Changing a nanobody residue by residue against an Lrp/AsnC family regulator

The surface this nanobody covers is made of a helix, the loop that follows it and a short strand. It is rich in acidic side chains, with small nonpolar patches between them. It belongs to the target, an Lrp/AsnC family transcriptional regulator from Alphaproteobacteria. All structures and binding outcomes here are computed, and none has been checked by experiment.

Target sequence: MIKGIIEGYSLRLTPSYSENQVQAHLLVTLGPKYTASVQSLLRRIPEVRTIYSVSGNFDMIVMVEACSIKRLDAVIDEVGALDGVERTLSSLFLSTRLNR

Starting nanobody: QVQLQESGGGLVQAGGSLRLSCAASGRYFIIHAMGWFRQAPGKEREFVAAIYISSGYTKYVDSVKGRFTISRDNSKNTVYLEMNSLKPEDTAVYYCGALPDRWRSIKKDHYYDYWGQGTQVTVSS

Co-folded model of the target and the binder:
Amino acid sequence: MIKGIIEGYSLRLTPSYSENQVQAHLLVTLGPKYTASVQSLLRRIPEVRTIYSVSGNFDMIVMVEACSIKRLDAVIDEVGALDGVERTLSSLFLSTRLNR
Amino acid sequence: QVQLQESGGGLVQAGGSLRLSCAASGRYFIIHAMGWFRQAPGKEREFVAAIYISSGYTKYVDSVKGRFTISRDNSKNTVYLEMNSLKPEDTAVYYCGALPDRWRSIKKDHYYDYWGQGTQVTVSS
């Protein structure tokens, strides 16, 4: 296994690979005291790329990336079915309008 | 409005198998998930299994994993629960529910807006 220097900082996906991936964010509401367990379960889902803890009407933003809309749809449903997840709300990314 | 019709319950010896069916009908409806719940006498209704209609993603309660299989036939608006290796503790009334709101947990019965009449499954020892 090659350690982190090569994987952590140098990898940049080609434009065609990035254009073949579909991306969404999920706003997630949790039941009381489920934050740690849901985070642990989410880390086991390969398409889950980033998890933010947030304040307000939701508890987390979960960034997901999948090879197709069909696979993304299944991932959204998998997240929604996790023990401790009470509600999800998702938005599909259509295009990047600005990238600084 | 959605109507759900269950069938396939009955009496079976332990180790046996049953297949439950739940057919959905009605005017202009969107169902995002369908699920099976069960209620034994004196107990609360508990989640058994559910399937998301579009994605096909399934979820099971731990006690039935490997024994029960939920599946769908979207051309017939029907969901099936194949129950194998049945145990006396599986004895209950099995209810089919339909969840129109995709954004709610499929494991919580109070989010399901539509219910069938229930079908009795009895597993003798």
């Amino acid at each position: 296994m090659i350690k982190g220097i090569i994987e952590g900082y140098s990898l940049r996906l080609t434009p065609s690979y990035s254009e073949n991936q579909v991306q969404a964010h999920l706003l997630v509401t949790l039941g009381p005291k489920y934050t740690a367990s849901v985070q642990s379960l989410l880390r086991r889902i390969p398409e889950v790329r980033t998890i933010y803890s947030v304040s307000g009407n939701f508890d987390m933003i979960v960034m997901v990336e999948a090879c197709s809309i069909k696979r993304l749809d299944a991932v959204i449903d998998e997240v929604g079915a996790l023990d401790g997840v009470e509600r999800t709300l998702s938005s599909l990314f259509l295009s990047t309008r600005l990238n600084r | 409005q959605v109507q759900l019709q269950e069938s396939g319950g009955g009496l079976v010896q332990a180790g046996g198998s049953l297949r439950l069916s739940c057919a959905a009908s009605g005017r202009y409806f969107i169902i995002h998930a369908m699920g099976w719940f069960r209620q034994a006498p004196g107990k609360e209704r508990e989640f058994v299994a559910a399937i998301y209609i579009s994605s096909g993603y399934t979820k099971y309660v731990d006690s039935v994993k490997g024994r029960f299989t939920i599946s769908r036939d979207n051309s017939k608006n029907t969901v099936y629960l194949e129950m194998n290796s049945l145990k006396p503790e599986d004895t209950a009334v099995y209810y089919c529910g339909a969840l129109p709101d995709r954004w709610r947990s499929i494991k919580k019965d109070h989010y399901y807006d539509y219910w069938g009449q229930g079908t009795q499954v009895t597993v003798s020892s």

Residues are numbered sequentially along each chain, not by an antibody scheme. On the target, the helix carries D73, A74, I76, D77, E78, G80 and A81, the loop carries D83, and the strand carries E86, R87 and T88. The binder's CDR2 loop lies against the helix, while its CDR3 reaches across all three parts. Each candidate makes one change to the running best, which at first is the starting nanobody.

1. H32->Q alters a CDR1 residue that has no steady contact with the target. With this change, the binder is predicted to hold the target about as firmly as before. Glutamine makes no lasting contact either, so the position probably lies too far from the interface for this swap to matter. H32 stays.

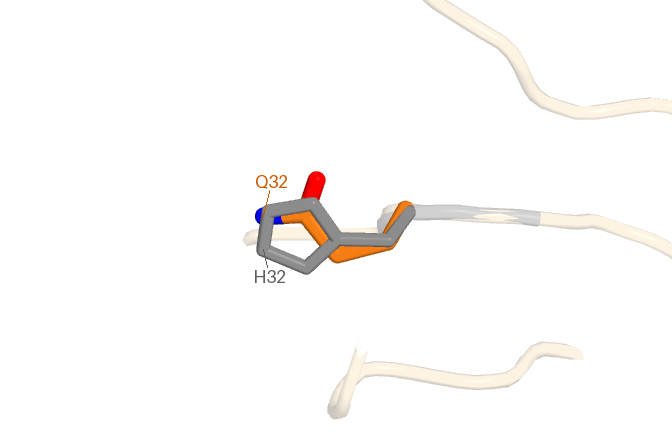
H32->Q has no target residue near enough to draw; in the close-ups, the old side chain is gray, the new one orange and target residues blue. These views use one predicted model apiece and draw its polar contacts as dashes; the text counts only contacts that most of the models share.

2. W103->G removes a CDR3 side chain that rests against the target's T88 and L89, at a position whose backbone hydrogen-bonds to that of T88. Taken alone, this variant is predicted to bind more tightly than the running best. The backbone bond survives, and contact with the target's A81 is gained by the binder's Y52 and lost by its I106. Glycine's flexibility may let the loop settle against the strand more easily. The change is carried forward.

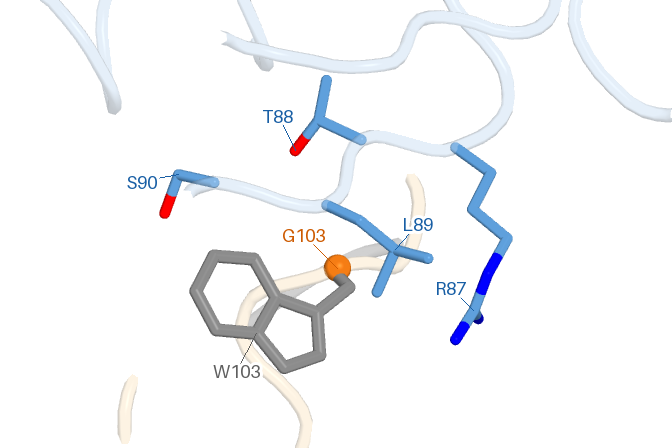
W103->G beside the target's R87, T88, L89 and S90.

3. K107->L replaces a CDR3 lysine that forms a salt bridge with the target's D83. In this variant, the binder's modelled hold is stronger. Leucine lies against D83, and the binder's K59 also loses a salt bridge to that residue. Elsewhere in the binder, Y52 gains a hydrogen bond to the backbone of D77, Y111 gains one to E86, and I106 returns to A81. Exposed salt bridges are often worth little, and the closer fit nearby may outweigh them. This becomes the running best.

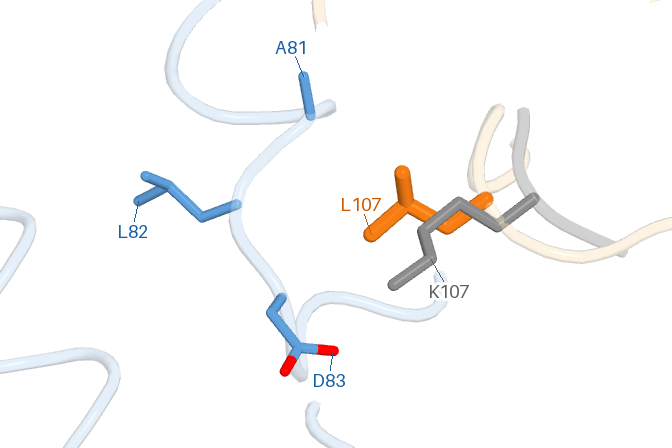
K107->L with the target's A81, L82 and D83.

4. S55->T adds a methyl group to a CDR2 serine that touches the target's A74 and hydrogen-bonds to D77. If it is engineered into this binder, the target is expected to find it a far looser partner. Threonine keeps the hydrogen bond and touches D73, A74 and D77, so the contacts do not explain the loss. A branched side chain may crowd this spot on the helix. S55 stays.

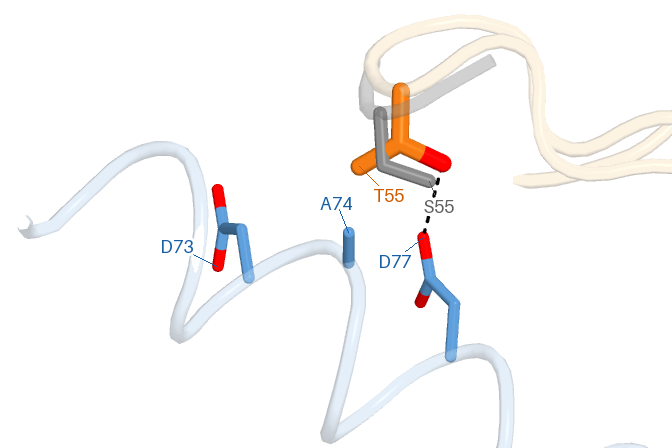
S55->T next to the target's D73, A74 and D77.

5. I106->K puts a positive charge where the binder's isoleucine sits against the target's A81. The prediction is that this variant binds much less strongly than the running best. No reliable binding arrangement emerges for it. Although the surface is acidic overall, this spot is nonpolar, and lysine would probably shed water here without finding a compensating partner. The binder keeps I106.

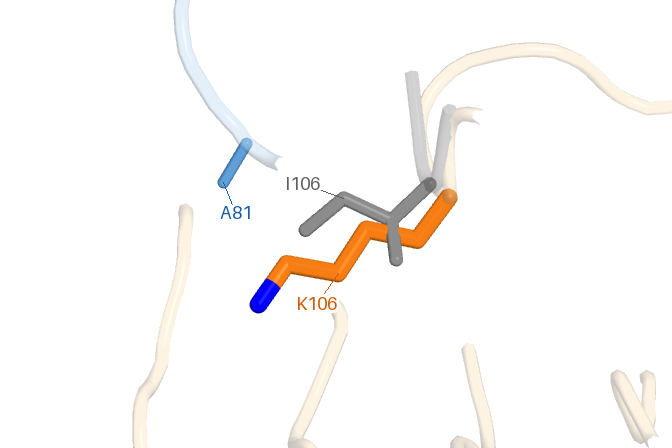
I106->K and the target's A81.

6. Y57->H changes a CDR2 tyrosine that lies across the target's D77 and E78. It leaves the computed hold of the binder much looser. Histidine touches the same residues, so the contacts alone give no reason. Its smaller, more polar ring may cover this part of the helix less well. The change is dropped.

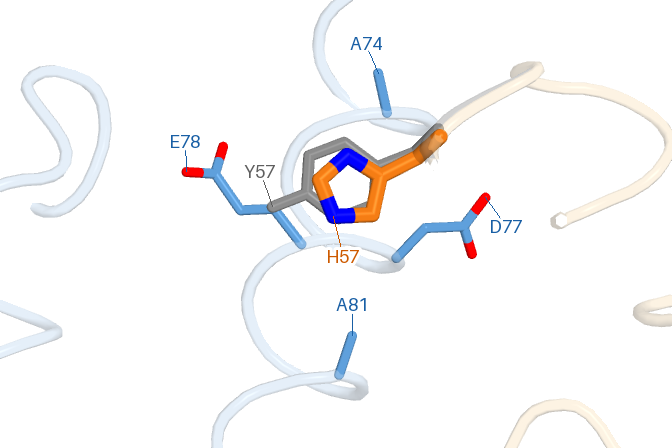
Y57->H among the target's A74, D77, E78 and A81.

7. R104->L replaces a CDR3 arginine that sits close to the like charge of the target's R87. With this change, the binder is predicted to hold the target more firmly. Leucine nestles against R87. The likely gain is that repulsion gives way to nonpolar contact, for which the hydrocarbon stem of an arginine is a suitable surface. This candidate is the new running best.

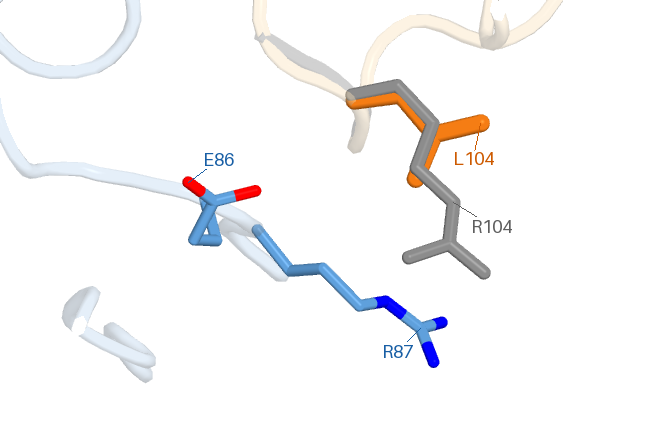
R104->L alongside the target's E86 and R87.

8. R102->Y alters a CDR3 arginine that forms salt bridges with the target's D73 and D77, hydrogen-bonds to the backbone of D73 and leans on I76. Taken alone, the variant is expected to bind far less tightly than the running best. It cannot be placed on the target with confidence. A neutral ring presumably cannot replace a charged group that engages both aspartates at once. R102 stays.

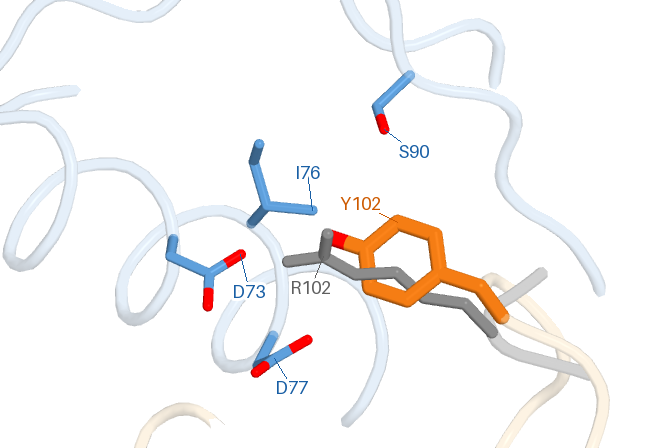
R102->Y, laid onto the earlier design's pose, with the target's D73, I76, D77 and S90.

9. K108->R exchanges one positive side chain for another where the binder's CDR3 forms a salt bridge with the target's E86. In this variant, the predicted hold is essentially unchanged. Arginine only grazes E86, which suggests that this particular salt bridge contributes little, or that a nearby positive charge is enough. The running best keeps K108.

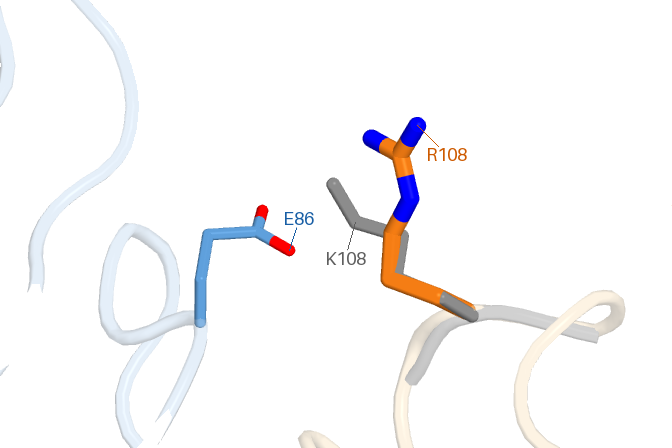
K108->R near the target's E86.

10. R102->E reverses the charge of the binder arginine that bridges the target's D73 and D77 and touches I76. With glutamate engineered in, the target is predicted to find the binder a much looser partner. The modelling yields no dependable complex. Glutamate would face acidic side chains, probably turning attraction into repulsion. Together with the tyrosine result, this points to a need for arginine's charge and reach. The change is discarded.

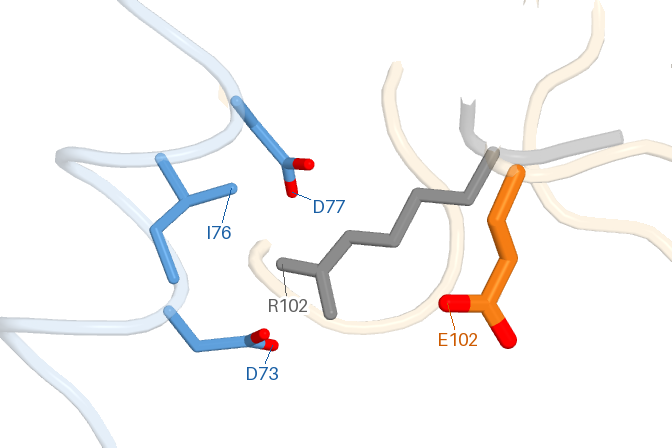
R102->E, placed on the earlier design's pose, with the target's D73, I76 and D77.

11. D109->P changes a CDR3 aspartate that makes no lasting contact with the target. It seems from the prediction that this variant binds about as strongly as the running best. Proline also stays clear of the target, and the loop apparently tolerates both the lost charge and the stiffer backbone. D109 remains.

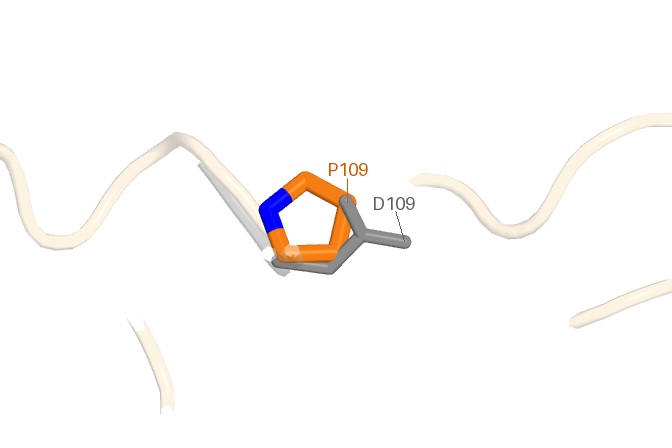
D109->P, with no target residue close enough to be drawn.

12. Y111->P replaces the CDR3 tyrosine that hydrogen-bonds to the target's E86. It leaves the binder's predicted hold far looser. No trustworthy bound structure is found. Proline lacks both the hydroxyl and the aromatic ring, and it restricts the backbone, so the cause could be the missing bond, a distorted loop or both. Y111 stays.

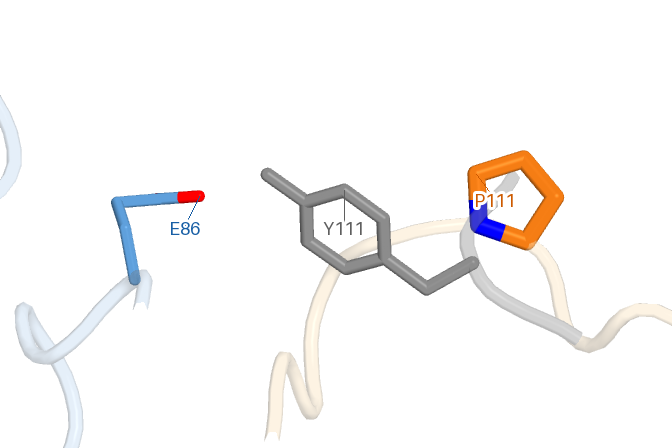
Y111->P, laid onto the earlier design's pose, with the target's E86.

13. I106->P substitutes a compact ring for the binder isoleucine that rests on the target's A81. With proline here, the binder is computed to hold the target about as firmly as before. Proline keeps the contact with A81. Set beside the lysine result, this suggests that nonpolar character matters more here than exact shape. With no clear gain, I106 is retained.

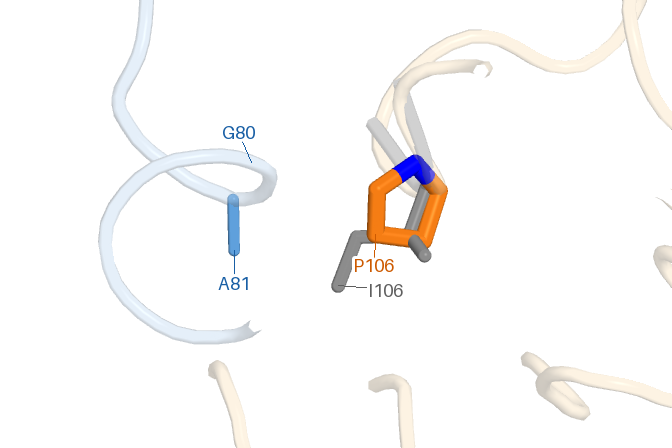
I106->P by the target's G80 and A81, with the old binder laid onto the new pose.

14. Y57->M puts a flexible chain in place of the binder's ring over the target's D77 and E78. Taken alone, this variant is predicted to bind far less tightly than the running best. Like histidine, methionine still reaches both residues, so the loss is not evident from the contacts. Neither offers the broad, flat face of tyrosine, which may be what this site needs. Y57 stays.

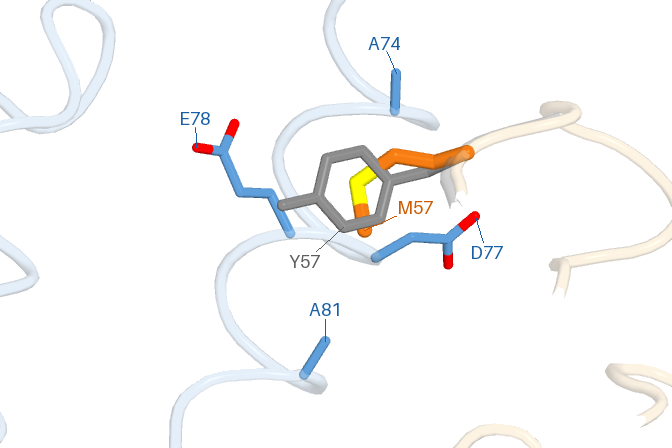
Y57->M with the target's A74, D77, E78 and A81.

15. S55->L enlarges the binder serine that sits against the target's D73 and A74 and hydrogen-bonds to D77. In this variant, the expected hold is much weaker. Its position on the target is uncertain. Leucine cannot make the hydrogen bond, but threonine keeps that bond and also fares badly, so limited room is the likelier shared cause. The serine is kept.

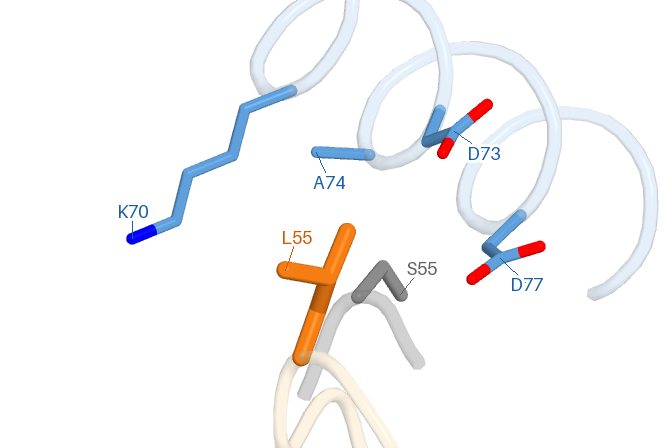
S55->L amid the target's K70, D73, A74 and D77.

16. Y52->L changes a CDR2 tyrosine that presses against the target's D77. If leucine is engineered in, the target is predicted to find the binder a far looser partner. Leucine still touches D77, but the binder's S55 loses its contact with A74 and its hydrogen bond to D77, and Y57 also comes away from D77. The tyrosine probably helps seat its CDR2 neighbors on the helix. The change is not kept.

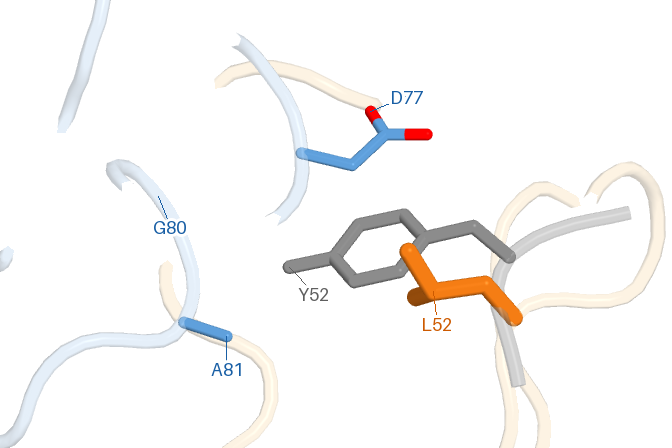
Y52->L with the target's D77, G80 and A81.

17. Y52->R offers a positive charge at that same binder position, where tyrosine meets the target's D77. This variant appears in the modelling to bind much less strongly than the running best. It settles into no convincing arrangement. A possible salt bridge is apparently no substitute for the ring's shape, especially as the binder's R102 already pairs with D77. Y52 stays.

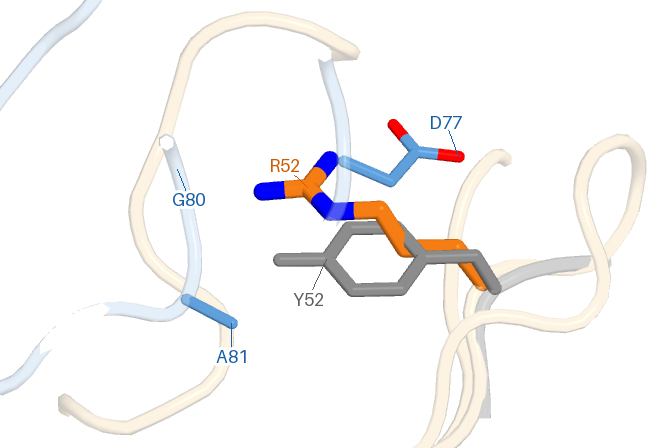
Y52->R, set on the earlier design's pose, with the target's D77, G80 and A81.

18. Y111->E introduces an acid where the binder's tyrosine hydrogen-bonds to the target's E86. It leaves the computed hold much looser. The binder shifts, and E111 forms a salt bridge with the target's R87. CDR2 rearranges its contacts along the helix, while G103 loses its backbone bond to T88 and L104 leaves R87. The new salt bridge probably cannot repay the disrupted pairing with the strand. As with proline, the tyrosine's bond to E86 is gone, and the change is dropped.

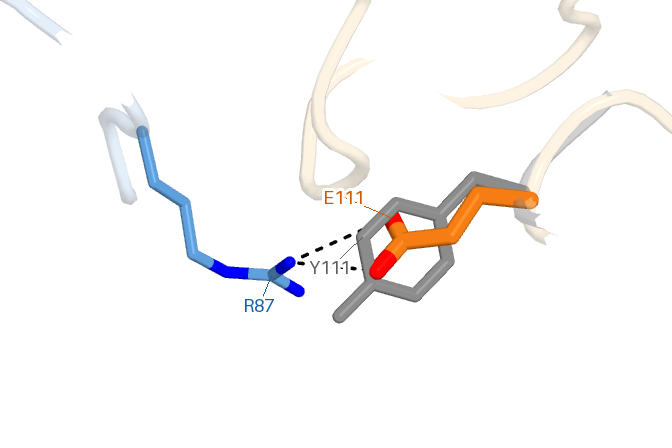
Y111->E and the target's R87, with the old binder laid onto the new pose.

19. Y57->F removes only the hydroxyl from the binder tyrosine covering the target's D77 and E78. With this change, the binder is predicted to hold the target about as firmly as the running best does. Phenylalanine touches both residues and A81 as well. Given the histidine and methionine results, the six-membered aromatic ring appears to be what counts, and the hydroxyl seems dispensable. The running best keeps Y57.

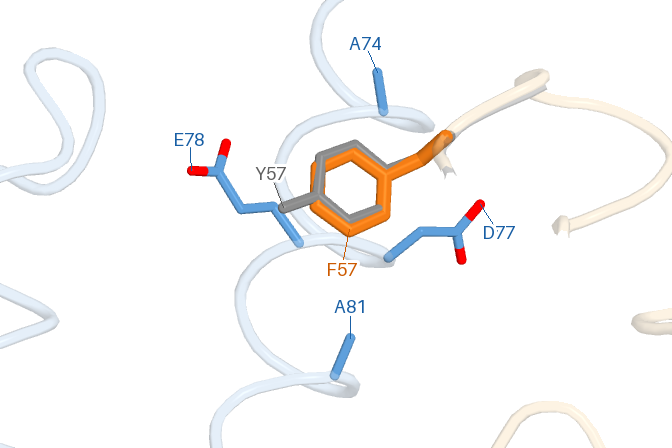
Y57->F against the target's A74, D77, E78 and A81.

The best design overall is candidate 7, which carries W103->G + K107->L + R104->L. It is predicted to bind far better than the starting nanobody, although its modelled interface is only moderately confident.

Final nanobody: QVQLQESGGGLVQAGGSLRLSCAASGRYFIIHAMGWFRQAPGKEREFVAAIYISSGYTKYVDSVKGRFTISRDNSKNTVYLEMNSLKPEDTAVYYCGALPDRGLSILKDHYYDYWGQGTQVTVSS

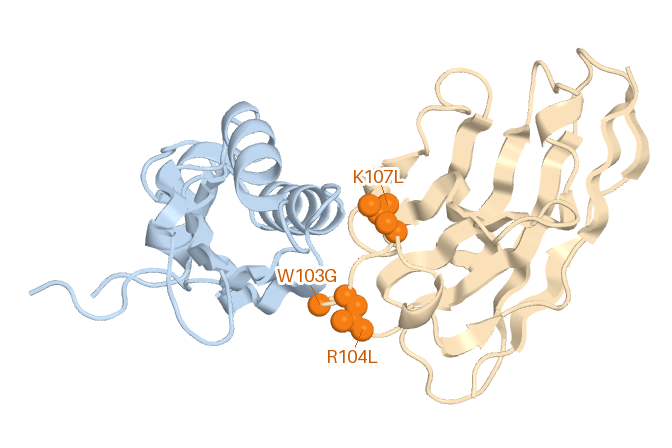
The final complex, with the target pale blue, the binder pale orange and the side chains that differ from the start shown as orange spheres.

Along the target's helix, the predictions favor an arginine at binder position 102 to engage D73 and D77, tyrosine at 52, a small serine at 55, and tyrosine or phenylalanine at 57. Over the target's A81, they favor a nonpolar residue at 106, either isoleucine or proline. Along the loop and strand, they favor leucine at 107 against D83, leucine at 104 against R87, and tyrosine at 111 to hydrogen-bond with E86. The binder's backbone at 103 and 105 pairs with that of T88 and E86, and glycine suits 103 better than tryptophan. Positions 32, 108 and 109 tolerate the changes tried.

The predictions argue against extra bulk at 55, losing the six-membered rings at 52, 57 or 111, and giving up the arginine at 102. They also argue against adding positive charge merely because the surface is acidic: it is favored where it meets D73 and D77 from position 102, and disfavored over A81 or beside R87.